The target is an RNA polymerase sigma-70 region 2 domain-containing protein from unclassified Chloroflexota.

Target sequence: MTSLALDSASIASTVERAIAGDEFAFARIVAAYHLDLVRVAFVVCGDEGLAEDAAQAAWWIAWRKLPTLRDHDRVKPWLVAVAANEARKLIKREHRHGVVELKVAADPSSEADCAGAIDHVDLANALRHLKPEDRALVALRYAADLDSTELAPVLGISPSGVRTRLSRLLDRLRKELGDD

Starting minibinder: MSKDERILSQLPGQGVPMTGDAESLIALLDRVIAHPDLSPRLRRKFRRLKRYVERKAEEEAEDEDED

Predicted structure:
């Protein structure tokens, strides 16, 4: 099986071509990363419809803001962070309009369509007890596979600060999933 | 790579540099969606994005006309 995935050099080149007006380069970026955006957004918001809406909003933002990205190798970290932020905004709007977040986050039939079903109910419950900002951090680290160096500029804190926050969140999740 | 990546690489790369406007993105998506060999899954994905962008453009136009 030949790997045709976007490597670092191919990613940066594709971003540069999209900025220069190669319209199909942007479509390639969408095709490559859309699932990552939806996965991250779903961890944050717990609802397939809202996660898809957040991903769409992120692509609209990317179309308008991609030329301002300083490091073209970091397009994935940037995109998934935008999607996480849009998911957080959608949750806040749902709360202000009186929608109970438990209903939005906990449709098991919807979750089976988004990912593997193992332990998703327990994990979804544990994540629900985190603030949306903390769910976004967990999503970026584990659903998008970003390390602390990649997360730091996205979050506006140091890599060591990212690691500290992640360690504390993991301890809380372990407590929720396996503690009394 | 996938058939979809090969198709996207083969289409003409002519376009205006990204200006961030909705019309340019809609035109891009129309050309991509029209490709006969694009997979149904990607075609649906791009149609959904097109509808989202159309709605946003309409909302922005309505906001500018409100007064």
């Amino acid at each position: 099986m030949t790997s045709l995935a976007l490597d670092s050099a191919s990613i940066a080149s594709t971003v540069e071509r999209a900025i220069a007006g190669d319209e199909f380069a942007f479509a390639r970026i969408v095709a490559a990363y859309h699932l990552d955006l939806v996965r991250v957004a779903f961890v944050v918001c717990g609802d397939e419809g809202l996660a898809e809406d957040a991903a769409q909003a992120a692509w609209w933002i990317a179309w308008r803001k991609l030329p301002t990205l300083r490091d073209h190798d970091r397009v994935k970290p940037w995109l998934v962070a935008v999607a996480a932020n849009e998911a957080r905004k959608l949750i806040k709007r749902e709360h202000r309009h009186g929608v109970v977040e438990l209903k939005v986050a906990a449709d098991p039939s919807s979750e089976a369509d988004c990912a593997g079903a193992i332990d998703h109910v327990d994990l979804a419950n544990a994540l629900r007890h985190l603030k949306p900002e903390d769910r976004a951090l967990v999503a970026l680290r584990y659903a998008a596979d970003l390390d602390s160096t990649e997360l730091a500029p996205v979050l506006g804190i140091s890599p060591s600060g990212v690691r500290t926050r992640l360690s504390r969140l993991l301890d809380r999740l372990r407590k929720e999933l396996g503690d009394d | 790579m996938s058939k979809d990546e090969r198709i996207l690489s083969q289409l003409p790369g002519q376009g205006v540099p990204m200006t961030g406007d909705a019309e340019s993105l809609i035109a891009l998506l129309d050309r991509v969606i029209a490709h006969p060999d694009l997979s149904p899954r990607l075609r649906r994905k791009f149609r959904r994005l097109k509808r989202y962008v159309e709605r946003k453009a309409e909302e922005e136009a309505e906001d500018e006309d409100e007064d």

Every structure described here is a computer model, and every gain, loss or lack of change is calculated rather than measured.

## Trial 1: G13A

Gly13, in a binder loop, has no consistent contact with the target. Replacing it with alanine leaves predicted affinity about the same. Ala13 makes no consistent contact either, so the added methyl group seems to have nothing to rest on. The starting sequence remains the working design.

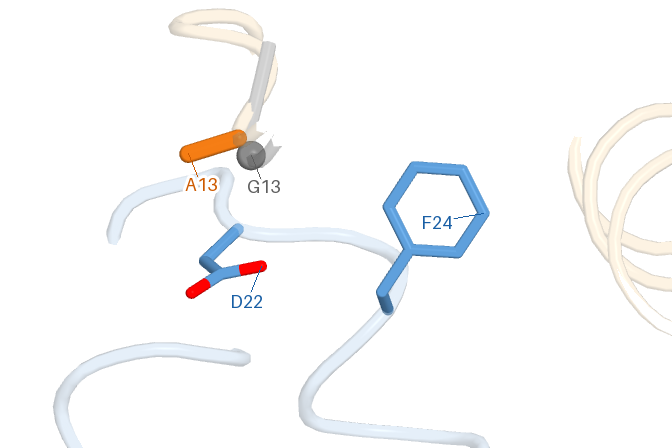
G13A near target Asp22 and Phe24, with the old side chain in gray, the new one in orange and target residues in blue. Only one of the repeated predictions is pictured each time, with dashes for its possible hydrogen bonds; a bond that most other predictions lack is treated as absent in the text.

## Trial 2: K45F

Lys45, in the binder's third helix, lies against target His34. Exchanging it for phenylalanine is predicted to boost binding. Phe45 keeps the His34 contact and also reaches target Val30, although binder Arg48 stops packing against target Glu52. Covering more nonpolar surface may help, as may removing the positive charge. K45F enters the working design.

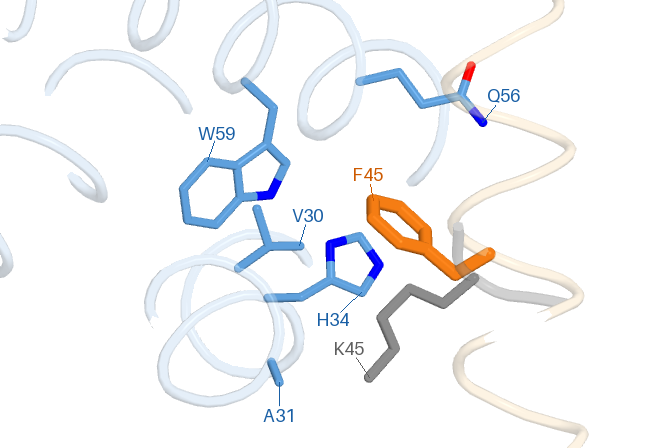
K45F with target Val30, Ala31, His34, Gln56 and Trp59.

## Trial 3: L25W

Leu25, in the binder's second helix, nestles among target Phe26, Trp60 and Trp63. Tryptophan here is predicted to destabilize the complex severely. The mutant cannot be placed on the target with confidence, so its contacts are unknown. Probably the indole ring is too large for a space that leucine already fills. Leu25 stays.

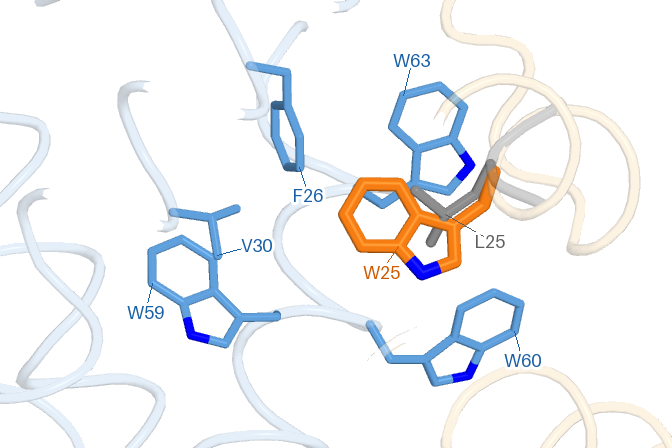
L25W with target Phe26, Val30, Trp59, Trp60 and Trp63.

## Trial 4: H35V and F45D

Two binder residues change together: His35, a loop residue resting on target Phe24, and Phe45, which touches target Val30 and His34. With both mutations, predicted affinity is higher. Val35 still meets Phe24, Asp45 retains only His34, and binder Gln14 gains a backbone hydrogen bond to target Glu23.

Valine may be a better nonpolar partner for the Phe24 ring, and aspartate might interact favorably with histidine, but neither mutation can be credited separately. Both are carried forward.

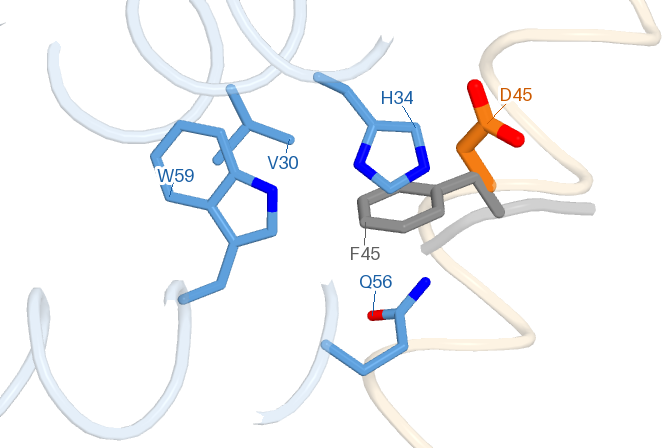
F45D with target Val30, His34, Gln56 and Trp59.

## Trial 5: E60R

Glu60, in the binder's third helix, only grazes target Trp60 and Arg64. The predicted effect of reversing its charge is neutral. Arg60 puts a positive charge near Arg64, which would normally be unfavorable, but water may screen the repulsion at such a loose contact. The working design keeps Glu60.

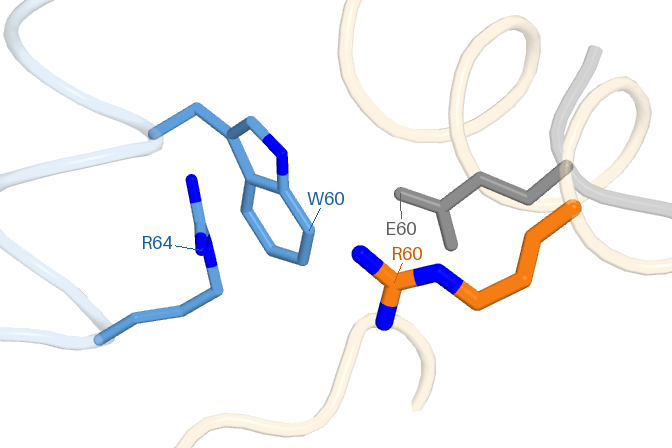
E60R with target Trp60 and Arg64.

## Trial 6: V32A

Val32, in the binder's second helix, presses against target Phe24 and Ala27. Trimming it to alanine is predicted to stabilize the complex. Ala32 hardly reaches either residue, so the contacts alone do not explain the gain. Alanine favors a helix more than beta-branched valine does, and its smaller size might let neighboring residues settle more comfortably. V32A is adopted.

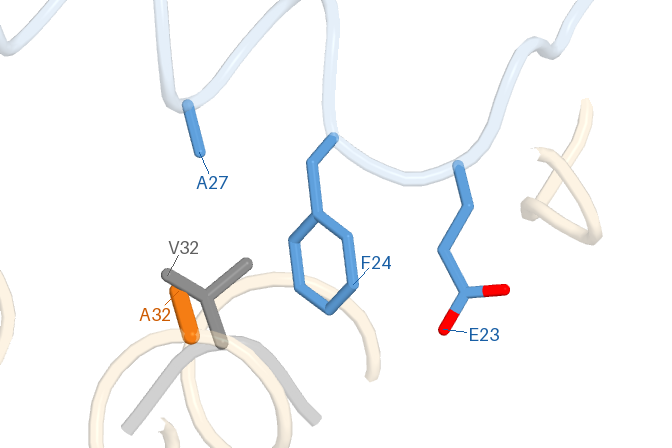
V32A with target Glu23, Phe24 and Ala27.

## Trial 7: D45T

Binder Asp45 touches target His34 and sits near the like charge of target Glu52. With threonine, predicted binding is essentially unchanged. Thr45 keeps the His34 contact and removes the charge pairing with Glu52, while a salt bridge between binder Glu60 and target Arg64 is lost. These changes may offset each other, and a negative charge appears unnecessary at position 45. Asp45 is retained.

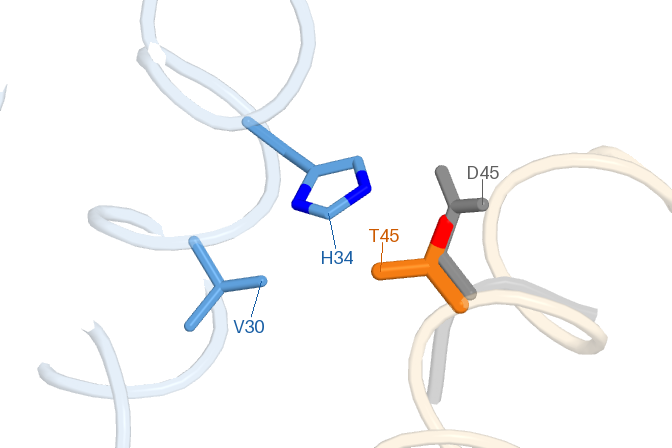
D45T with target Val30 and His34.

## Trial 8: L42F

Leu42, in the binder's third helix, rests on target Ala31. Enlarging it to phenylalanine is predicted to diminish binding. Phe42 still touches Ala31 and adds target Leu4, but the binder's first helix loses contacts: Glu5 with target Ala31 and Ala32, and Leu8 with target Ala27. The ring may crowd that helix away, so that a local gain costs packing elsewhere. The mutation is discarded.

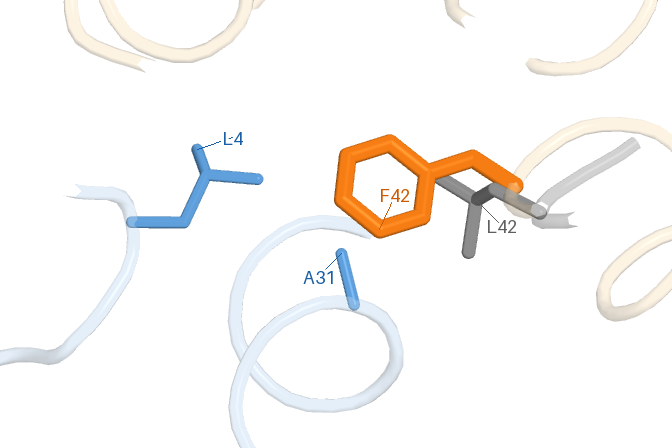
L42F with target Leu4 and Ala31.

## Trial 9: K56R

Lys56, in the binder's third helix, lies along target Trp60. Arginine makes little difference to predicted affinity. Arg56 only brushes the ring, while the backbone of binder Met18 picks up a hydrogen bond to that of target Ile19. Either positive side chain can pair with an aromatic face, and arginine shows no advantage here. Lys56 stays.

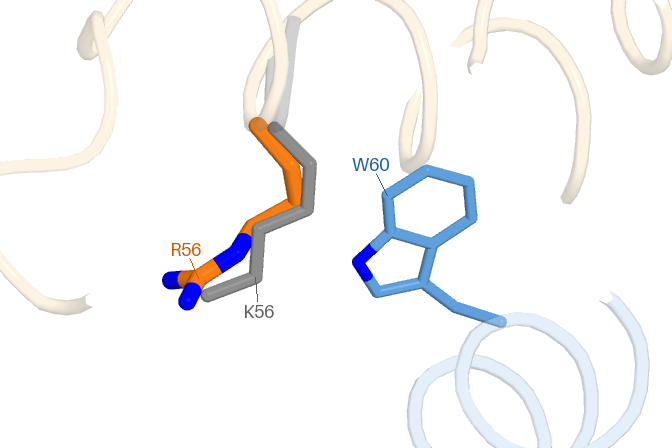
K56R with target Trp60.

## Trial 10: L8K

Leu8, in the binder's first helix, contacts target Phe24, Ala27 and Arg28. Substituting lysine is predicted neither to boost nor to diminish binding appreciably.

Lys8 has no consistent target contact. Binder Glu5 also lets go of target Ala31 and Ala32, and binder Leu11 leaves target Phe24. Meanwhile, binder Ser24 meets target Trp63, binder Val35 meets target Leu4, and the backbone hydrogen bond between Met18 and target Ile19 appears. The first helix may contribute little, or the new contacts may compensate for it. The working design keeps Leu8.

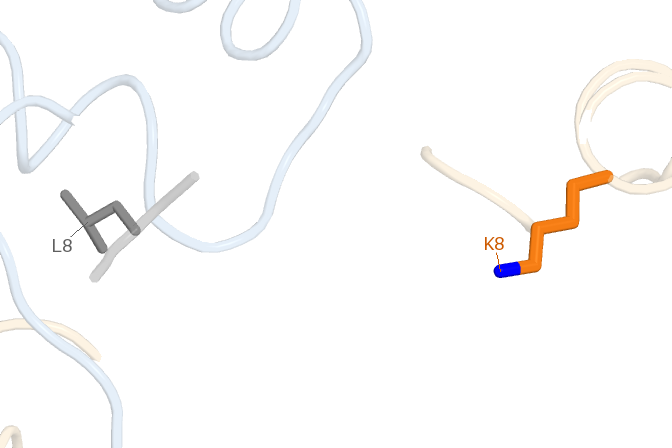
L8K, with the old binder laid onto the new pose and no target residue close enough to be drawn.

## Trial 11: R48K

Arg48, in the binder's third helix, forms a salt bridge with target Glu52. The predicted effect of switching to lysine is negligible. Lys48 preserves the charge but makes only glancing contact with target Glu52 and Gln56. The bridge may be worth little because water competes for both charged groups. Arg48 remains.

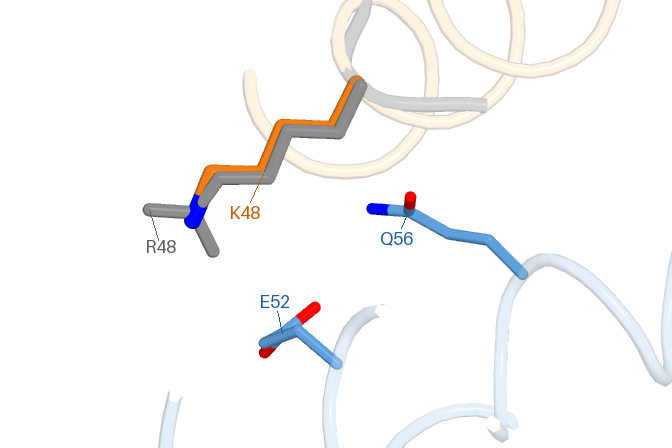
R48K with target Glu52 and Gln56.

## Trial 12: R48Y

Binder Arg48, still paired with target Glu52, now becomes an uncharged aromatic residue. Predicted affinity holds roughly steady. Tyr48 just skims target Gln56. Binder Glu5 also loses target Ala31, and binder Glu60 loses its bridge to target Arg64. Together with R48K, this suggests that position 48 needs neither the salt bridge nor a positive charge. The mutation is not kept.

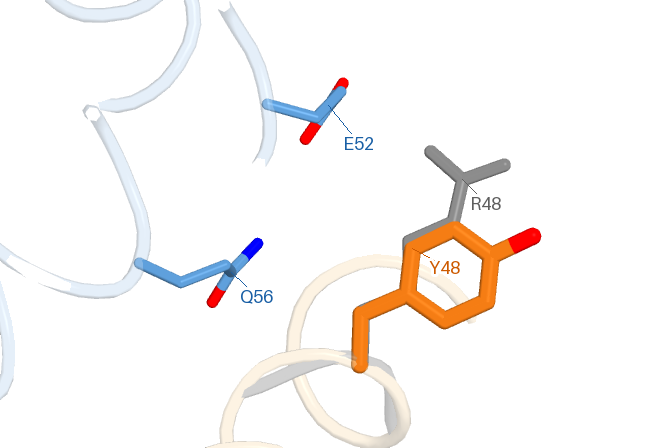
R48Y with target Glu52 and Gln56.

## Trial 13: Y52K

Tyr52, in the binder's third helix, spans target Gln56, Ala57 and Trp60. With lysine in its place, the complex is predicted to be about as stable as before. Lys52 holds on to Gln56 and Ala57 but not Trp60, and binder Glu5 gains a salt bridge with target Arg28. The hydrocarbon portion of lysine may partly stand in for the ring. Tyr52 stays.

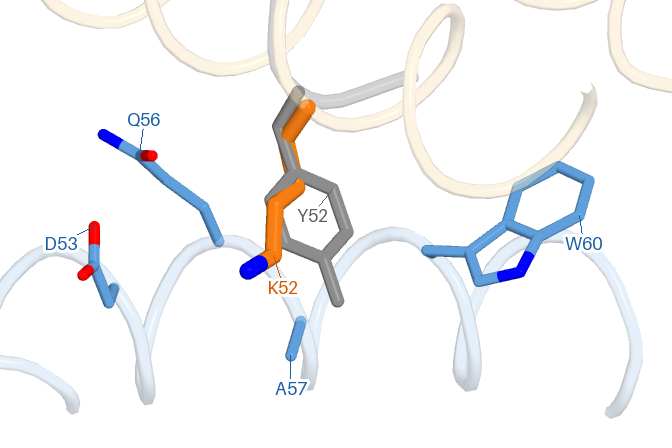
Y52K with target Asp53, Gln56, Ala57 and Trp60.

## Trial 14: Q14D

Gln14, in a binder loop, lightly touches target Gly21 and Glu23. Aspartate brings no clear change in predicted binding. Asp14 has only faint contact with Glu23, probably too little for their like charges to matter. The working design retains Gln14.

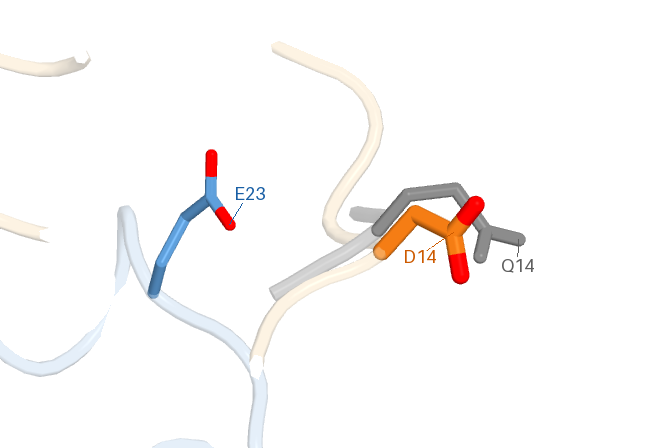
Q14D with target Glu23.

## Trial 15: L11M

Leu11, in the same binder loop, leans on target Phe24. Predicted affinity is similar with methionine. Met11 covers the same ring, suggesting that these nonpolar side chains of comparable size are interchangeable here. Leu11 is kept.

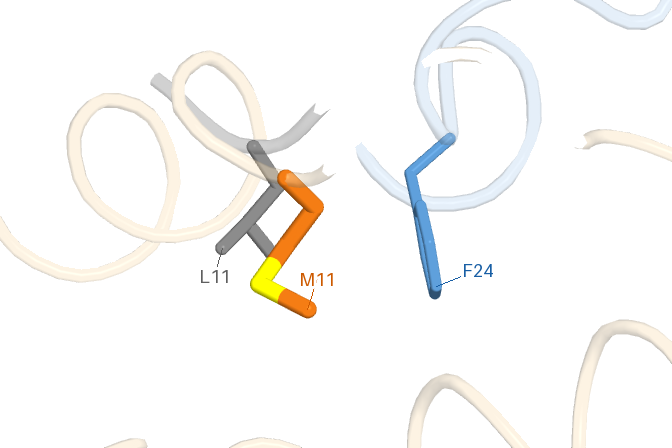
L11M with target Phe24.

## The final design

The best design emerges from trial 6 and carries V32A, H35V and K45D, the last reached by way of phenylalanine. Its predicted affinity is much higher than that of the starting minibinder, and its interface is modelled with confidence.

Final sequence: MSKDERILSQLPGQGVPMTGDAESLIALLDRAIAVPDLSPRLRRDFRRLKRYVERKAEEEAEDEDED

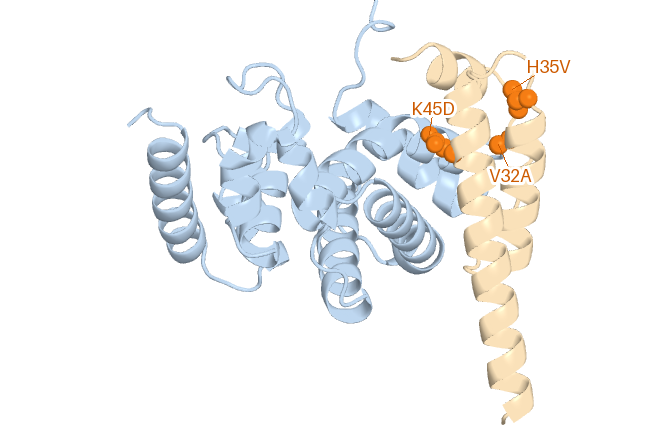
The final complex, with the target in pale blue, the binder in pale orange and side chains that differ from the start as orange spheres.

## What the target wants

The predictions favor closely fitted nonpolar side chains against the target's aromatic surface. Binder Leu25 sits among target Phe26, Trp60 and Trp63, and binder Met18 covers Ala18, Ile19, Phe26, Trp63, Leu66 and Pro67. Binder Ala22 and Val53 meet target Trp60, Leu28 meets Trp63, Phe46 meets Ala27 and Val30, and Leu49 meets Gln56 and Trp59. Of these binder positions, only 25 is tested, so the importance of the rest is inferred from their contacts.

Near target Phe24, the models prefer alanine to valine at binder position 32. Valine at 35 is favored as part of a pair with Asp45. Position 45, beside target His34, does better with phenylalanine than with lysine and, alongside Val35, about equally well with aspartate or threonine.

Binder positions 8, 11, 13, 14, 48, 52, 56 and 60 tolerate the substitutions tried without predicted gain, and the salt bridges to target Glu52 and Arg64 appear dispensable. What the predictions discourage is aromatic bulk where leucine already fits: phenylalanine at 42 and, above all, tryptophan at 25.